Designing a minibinder for a response regulator receiver domain

The target was a response regulator receiver domain-containing protein from Actinomycetes.

Target sequence: MCGVIRVLVVDDEPDVRDLIVRWLRRDGHDVLASGSGAGALAAVEQHGMPDVALLDVAMPGMDGITLLTELRRRDPGLAAMFVTALWTPADMNRIRETGADHLAKPFTVTVLGHAVRRLAPGAGQ

Starting binder sequence: PSLEERFFELMQAAFRAIVAFDRRVDPEQEELYDEFVERYAELVAEPPEAPEGLERLIREIERAL

Folding the sequences together gives this model.
Amino acid sequence: MCGVIRVLVVDDEPDVRDLIVRWLRRDGHDVLASGSGAGALAAVEQHGMPDVALLDVAMPGMDGITLLTELRRRDPGLAAMFVTALWTPADMNRIRETGADHLAKPFTVTVLGHAVRRLAPGAGQ
Amino acid sequence: PSLEERFFELMQAAFRAIVAFDRRVDPEQEELYDEFVERYAELVAEPPEAPEGLERLIREIERAL
């Protein structure tokens, strides 16, 4: 059964975070969500590593790029995508260095669902 | 504003309307919510020269809030 993906969603906007969670759960995925980078690390400690991480970039405290670095200390190959509204040139360069993809806000349920499925382990099979 | 700029503005407005509806949706409204979400995805895939569908979608969501 290759339809269930464990997804970590980290976004400091509660309403957008809840919408992403709903959309992904309607696709049958197992979703763990947090409003902060520190909260995300604590959640992973308690519940285990995800298959895919969807990370907002601009968050107070720990930003999404730093969060990905910390998550990859545990799983260097963690599949991730940044989901964000605005990009500075500096953020774009930092994202490039991670090798992770990105998705602009606003987005559609179709684009989100396809992106998660493409990122999932074994997607190339 | 150009048609492309207007289309992007409507995309943002429709997304925020869906977010607002998502906060309030109850079990009776789940099918309607799904219809709004699917229509949004279809309309965003259309050429930017046709913003009227997004305008209608926004009005329908706002009436349902």
């Amino acid at each position: 059964m290759c339809g269930v993906i464990r997804v970590l969603v980290v976004d400091d906007e509660p309403d957008v975070r809840d919408l992403i969670v709903r959309w992904l759960r309607r696709d049958g995925h197992d979703v763990l969500a947090s409003g902060s980078g520190a909260g995300a690390l604590a959640a992973v400690e308690q519940h285990g590593m995800p298959d895919v991480a969807l990370l907002d970039v601009a968050m107070p405290g720990m930003d999404g790029i730093t969060l990905l670095t910390e998550l990859r200390r545990r799983d260097p190959g963690l599949a991730a995508m940044f989901v964000t509204a605005l990009w500075t040139p500096a953020d774009m360069n930092r994202i490039r260095e991670t090798g992770a993809d990105h998705l602009a806000k606003p987005f559609t349920v179709t684009v989100l669902g396809h992106a998660v499925r493409r990122l999932a382990p074994g997607a190339g099979q | 504003p150009s048609l492309e700029e207007r289309f992007f503005e409507l995309m943002q407005a429709a997304f925020r309307a869906i977010v607002a509806f998502d906060r309030r949706v109850d079990p009776e409204q789940e099918e309607l919510y799904d219809e709004f979400v699917e229509r949004y995805a279809e309309l965003v895939a259309e050429p930017p020269e046709a913003p009227e569908g997004l305008e209608r979608l926004i009005r329908e969501i706002e009436r349902a809030l």

All structures and binding outcomes described here were predicted by computation, and none came from an experiment.

1. The first design put leucine in place of the binder's Val25, a loop residue that grazed the target's Arg22, and aspartate in place of Glu38, which had no steady target contact from its place on helix 2. It ranked far worse than the starting binder, which remained the incumbent. No reliable binding arrangement emerged, so the loss could not be traced to either change.

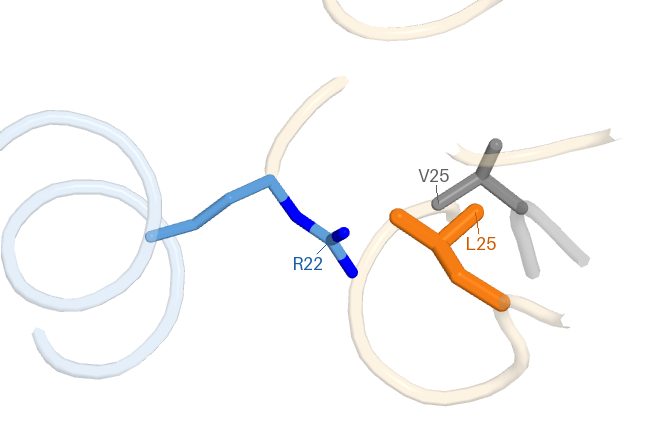
Leucine (orange) in place of Val25 (gray), overlaid on the incumbent's pose, with the target's Arg22 in blue. Only one of the repeated predictions is pictured each time, with dashes for its possible hydrogen bonds; a bond that most other predictions lack is treated as absent in the text.

2. Asparagine went in place of Asp22 on the binder's helix 1, and isoleucine in place of the terminal Leu65, which had no lasting target contact. Asp22 had rested against the target's Leu19 and Arg22, making a salt bridge and a backbone hydrogen bond with the arginine. The modelled interaction got much weaker, and the binder's placement became uncertain. Asparagine resembles aspartate without its charge, but whether that difference caused the drop was unclear.

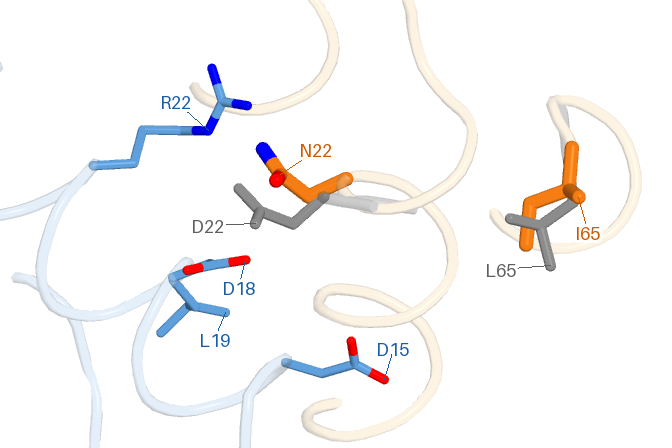
Asparagine in place of Asp22 and isoleucine in place of Leu65, overlaid on the incumbent's pose, with target Asp15, Asp18, Leu19 and Arg22.

3. This design paired asparagine in place of Asp22 with leucine in place of Val25. Both old binder residues had met the target's Arg22, the aspartate through a salt bridge and the valine only faintly. The pair was far inferior by the score. With no trustworthy complex to inspect, the contacts offered no explanation.

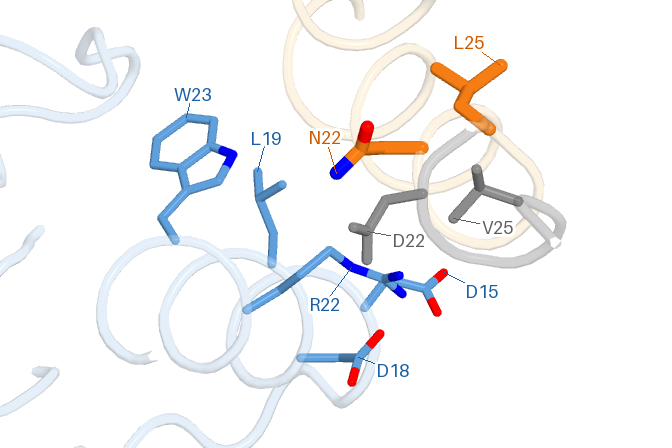
Asparagine in place of Asp22 and leucine in place of Val25, with target Asp15, Asp18, Leu19, Arg22 and Trp23.

4. The binder's helix 1 received glutamate in place of Arg16 and lysine in place of Arg23. Arg16 had no regular partner on the target, whereas Arg23 had lain against the target's Asp15 in a salt bridge. The design ranked far worse and could not be placed with confidence. Together the changes made the helix less positive and altered how it could hydrogen bond, which may have suited the target's acidic Asp15 and Asp18 poorly.

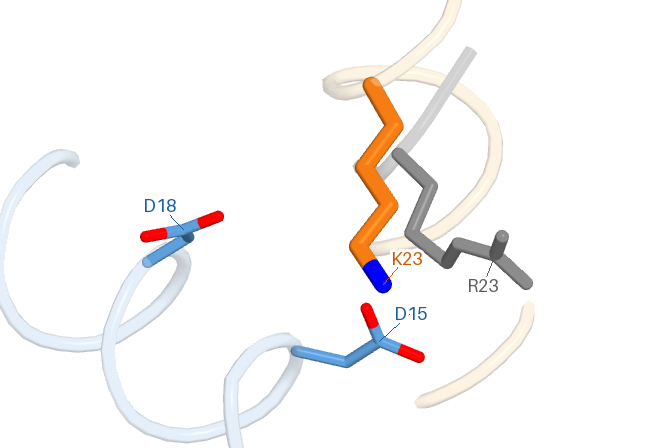
Lysine in place of Arg23, overlaid on the incumbent's pose, with target Asp15 and Asp18.

5. The binder took tyrosine in place of Phe15, leucine in place of Tyr33 and tryptophan in place of Val37. Phe15, on helix 1, had nestled against the target's Leu19, Pro106 and Phe107. On helix 2, Tyr33 had touched the target's Arg22 and Trp23, hydrogen bonding to the latter, while Val37 had met its Trp23 and Val109. The modelled interaction became far weaker, with no dependable pose. Added bulk, a new hydroxyl in a greasy patch and the removal of a hydrogen-bonding group were all plausible causes.

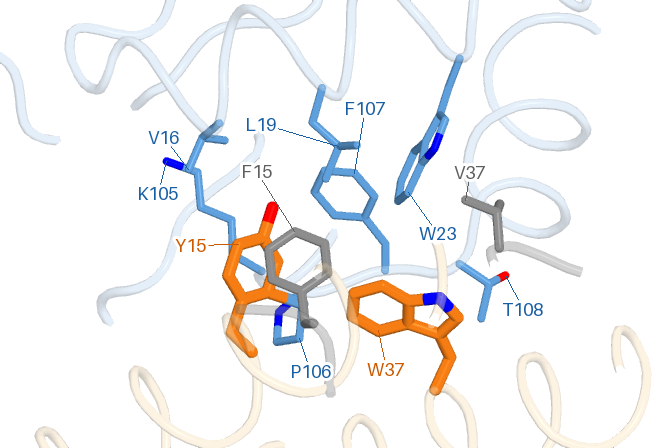
Tyrosine in place of Phe15 and tryptophan in place of Val37, with target residues including Leu19, Trp23, Pro106 and Phe107.

6. Leucine in place of Val25 came with glutamine in place of Tyr33. The binder's valine had brushed the target's Arg22, and its tyrosine had engaged both that arginine and Trp23. By the score, the result was far inferior to the incumbent, and its binding geometry was unresolved. Glutamine can hydrogen bond but lacks a broad aromatic face, a possible cost that could not be separated from the loop change.

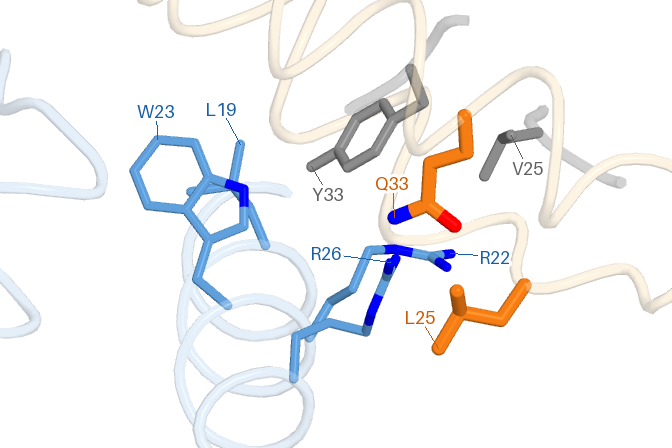
Glutamine in place of Tyr33 and leucine in place of Val25, overlaid on the incumbent's pose, with target Leu19, Arg22, Trp23 and Arg26.

7. Next came asparagine in place of the binder's Arg16, phenylalanine in place of Tyr40 and alanine in place of Val44. Arg16 had lacked a steady contact, while the other two had leaned on the target's Thr108 from helix 2. This design ranked much worse, and no convincing complex was predicted. Removing a hydroxyl and shortening the valine may have left the threonine less well covered, though the change at position 16 could also have mattered.

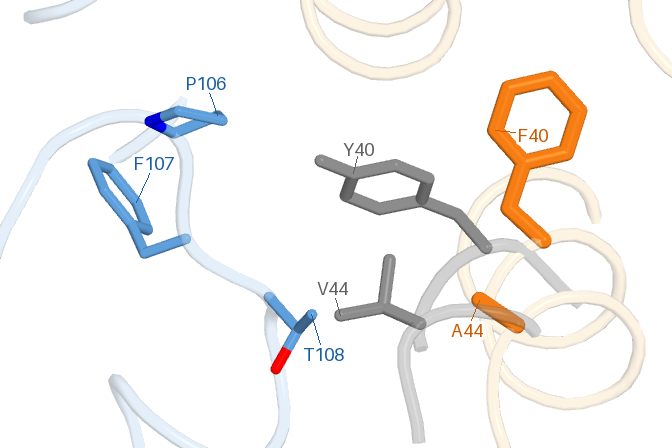
Phenylalanine in place of Tyr40 and alanine in place of Val44, overlaid on the incumbent's pose, with target Pro106, Phe107 and Thr108.

8. On the binder's helix 2, alanine went in place of Val37, which had touched the target's Trp23 and Val109, and isoleucine in place of Val44, which had touched its Thr108. The changes were expected to reduce affinity greatly. The model found no secure position for the binder. Alanine may have left a hydrophobic gap, or isoleucine may have crowded the threonine.

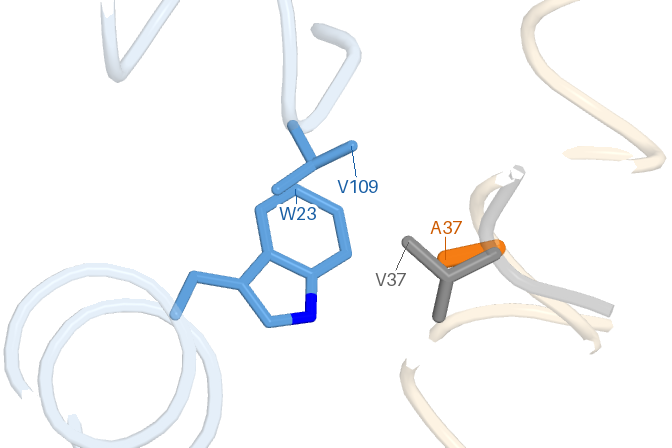
Alanine in place of Val37, overlaid on the incumbent's pose, with target Trp23 and Val109.

9. Glutamate was put in place of both Val19 and Ala41 of the binder. Val19 had contacted the target's Asp15 and Leu19 from helix 1, and Ala41 its Thr108 from helix 2. The modelled interaction weakened sharply, leaving the pose in doubt. Long, charged side chains probably fitted badly where small nonpolar ones had been, and the glutamate at position 19 could have repelled the target's Asp15.

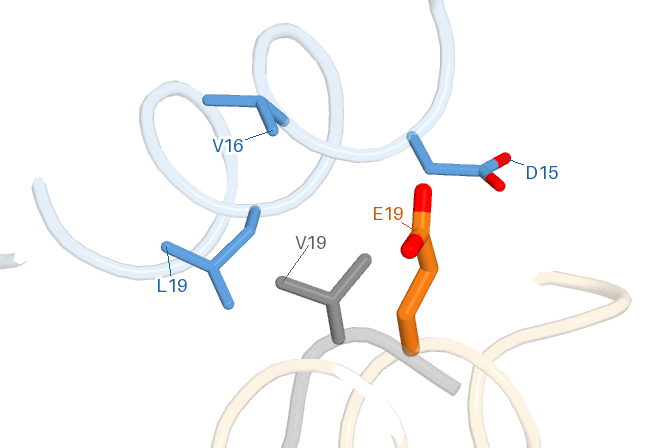
Glutamate in place of Val19, overlaid on the incumbent's pose, with target Asp15, Val16 and Leu19.

10. This binder had phenylalanine in place of Asp22, valine in place of Ala41 and alanine in place of Val44. The aspartate had engaged the target's Leu19 and Arg22, and the others its Thr108. It ranked far below the incumbent, with no reliable placement. Phenylalanine could not offer the arginine a side-chain oxygen, which was one possible reason, and the reshaped surface facing the threonine was another.

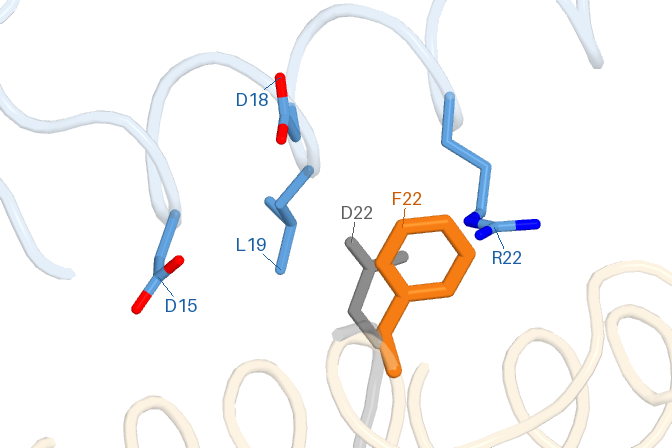
Phenylalanine in place of Asp22, overlaid on the incumbent's pose, with target Asp15, Asp18, Leu19 and Arg22.

11. Asparagine in place of the binder's Asp22, a salt-bridge partner of the target's Arg22, was combined with aspartate in place of Glu38, which had no stable contact. The design ranked better and became the incumbent, carrying both changes forward. Asn22 kept the packing against the target's Leu19 and Arg22 and the backbone hydrogen bond, while a further hydrogen bond to the arginine replaced the salt bridge. The binder's Asp38 gained a salt bridge to the target's Arg26. Each change had appeared in much poorer designs with other partners, so the benefit seemed to depend on the combination.

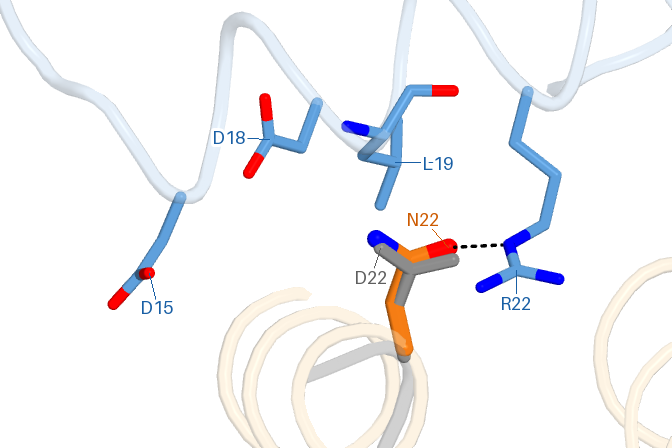
Asparagine in place of Asp22, with target Asp15, Asp18, Leu19 and Arg22.

12. The new incumbent received leucine in place of Ala17 on helix 1 and, in the loops, leucine in place of Val25 and glycine in place of Pro47. Val25 had just reached the target's Arg22, and the others had no persistent contact. The modelled interaction got stronger, and this design took over with all three changes. Leu25 now packed against that arginine, while the binder's Asn22 lost its packing and backbone hydrogen bond there, and Tyr33 stopped packing against the target's Trp23. Leucine's longer reach may have helped, but its earlier appearances in poor designs suggested that context mattered, and the other changes might have acted through the binder's own shape.

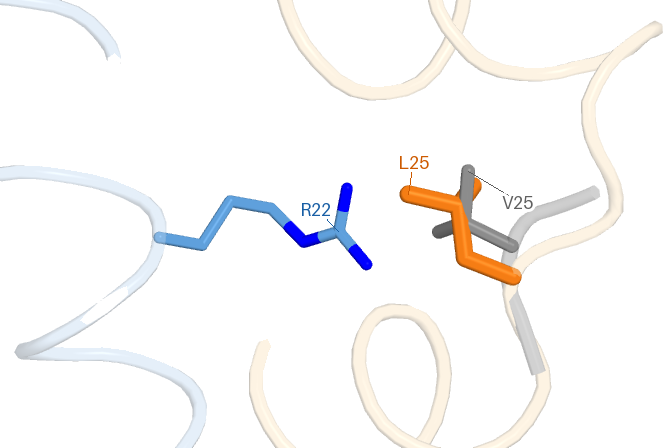
Leucine in place of Val25, with target Arg22.

13. Tyrosine went in place of the binder's Phe15, glycine in place of Arg23 and leucine in place of Val37. Phe15 had sat among the target's Leu19, Pro106 and Phe107, Arg23 had paired with its Asp15, and Val37 had met its Trp23 and Val109. A large reduction in affinity was predicted, without a credible bound structure. Glycine removed the charged side chain and tends to loosen helices, although either change in the hydrophobic patch could also have been responsible.

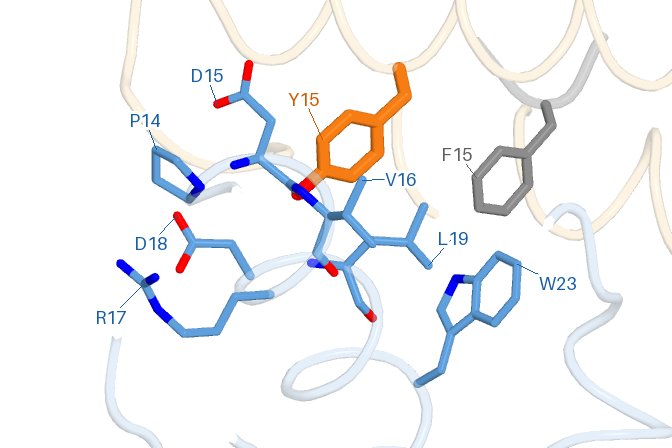
Tyrosine in place of Phe15, overlaid on the incumbent's pose, with target residues including Asp15, Val16, Leu19 and Trp23.

14. The design put glutamate in place of the binder's Arg23, which had formed a salt bridge with the target's Asp15, and histidine in place of Tyr40, which had rested on its Thr108. It was inferior by the score. Both new residues still touched those partners, but Glu23 had no salt bridge and lay near the like charge of the target's Asp18. The binder's Met11 also lost contact with the target's Pro106. Reversing a charge beside an acidic patch was the likeliest reason, though the histidine's effect was not isolated.

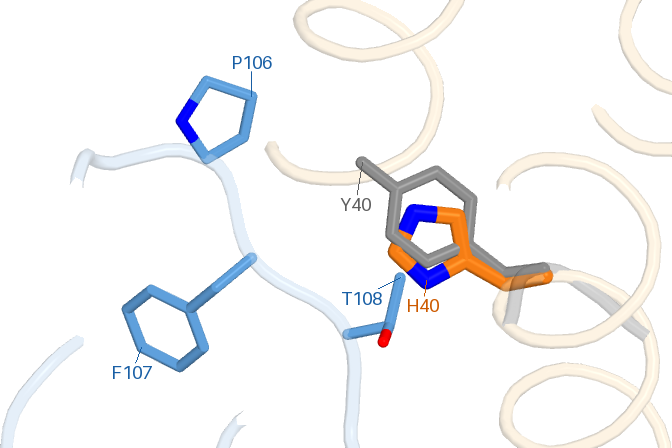
Histidine in place of Tyr40, with target Pro106, Phe107 and Thr108.

15. The binder was given tryptophan in place of Phe15, alanine in place of Val19 and leucine in place of Val37. On the target, the phenylalanine had touched Leu19, Pro106 and Phe107, the first valine Asp15 and Leu19, and the second Trp23 and Val109. The design ranked far worse. Trp15 kept the old contacts, added the target's Val16 and Lys105, and hydrogen bonded to its Phe107 backbone, while Ala19 retained the valine's partners. On helix 2, however, Leu37 missed the target's Val109, Asp38 lost its bridge to Arg26, and Ala41 left Thr108. The larger side chains may have eased that helix away, outweighing the local gains.

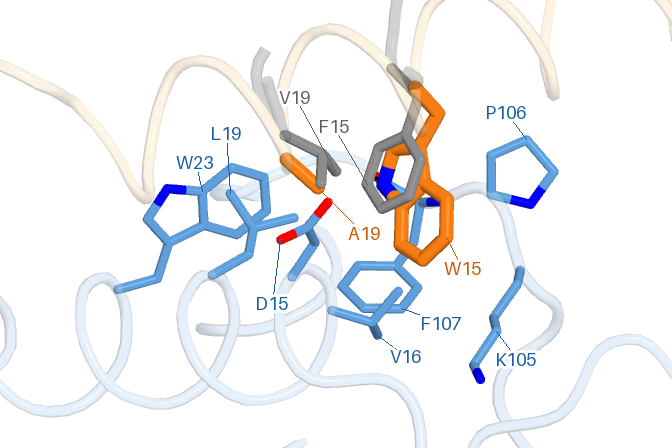
Tryptophan in place of Phe15 and alanine in place of Val19, with target residues including Asp15, Val16, Leu19, Lys105 and Phe107.

16. Tryptophan in place of the binder's Phe15 was joined by isoleucine in place of Tyr33. Phe15 had contacted the target's Leu19, Pro106 and Phe107, and Tyr33 had lain against its Arg22 and hydrogen bonded to its Trp23. The modelled interaction got far weaker. Trp15 reached the target's Val16 and Trp23 but left its Leu19, and Ile33 kept only the arginine contact. The binder's Val19 shifted from target Leu19 to Val16, and its Ile18 picked up that leucine. The target's Arg22 gained a backbone hydrogen bond with binder Glu30 but lost its hold on Asn22 and Leu25. The changes appeared to have shifted the interface at the expense of well-placed hydrogen bonds.

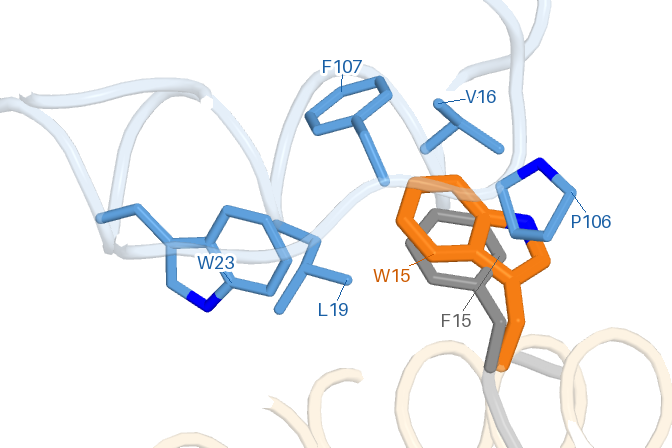
Tryptophan in place of Phe15, with target Val16, Leu19, Trp23, Pro106 and Phe107.

The best overall was design 12, which ranked far better than the start and had a confidently predicted interface. Its changes gave the binder Leu17, Asn22, Leu25, Asp38 and Gly47.

Final binder sequence: PSLEERFFELMQAAFRLIVAFNRRLDPEQEELYDEFVDRYAELVAEGPEAPEGLERLIREIERAL

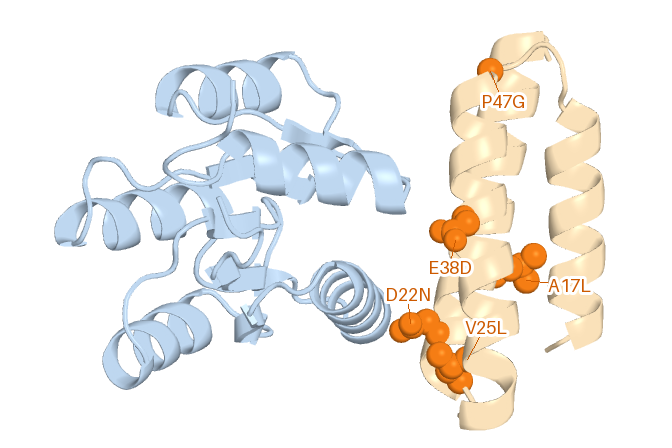
The whole final complex, with the target in pale blue, the binder in pale orange and side chains that differ from the start as orange spheres.

The predictions favored a closely fitted, largely nonpolar center. On the binder's helix 1, that meant Phe15 against the target's Leu19, Pro106 and Phe107, a compact Val19 beside it, and Phe8, Met11 and Gln12 around the proline. On helix 2, it meant Val37 against the target's Trp23 and Val109, Tyr33 hydrogen bonding to that tryptophan, and Tyr40, Ala41 and Val44 covering the target's Thr108.

Around that center, they favored a positive binder Arg23 facing the target's Asp15, and acidic Asp34 and Asp38 facing its Arg26. The target's Arg22 was best served by the binder's polar Asn22 and nonpolar Leu25, though only alongside the other retained changes. The predictions argued against larger rings at binder position 15, resizing Val37, removing the ring of Tyr33, and placing acids at positions 19 or 23. Because every design carried several changes, those cautions applied most firmly to the combinations tried.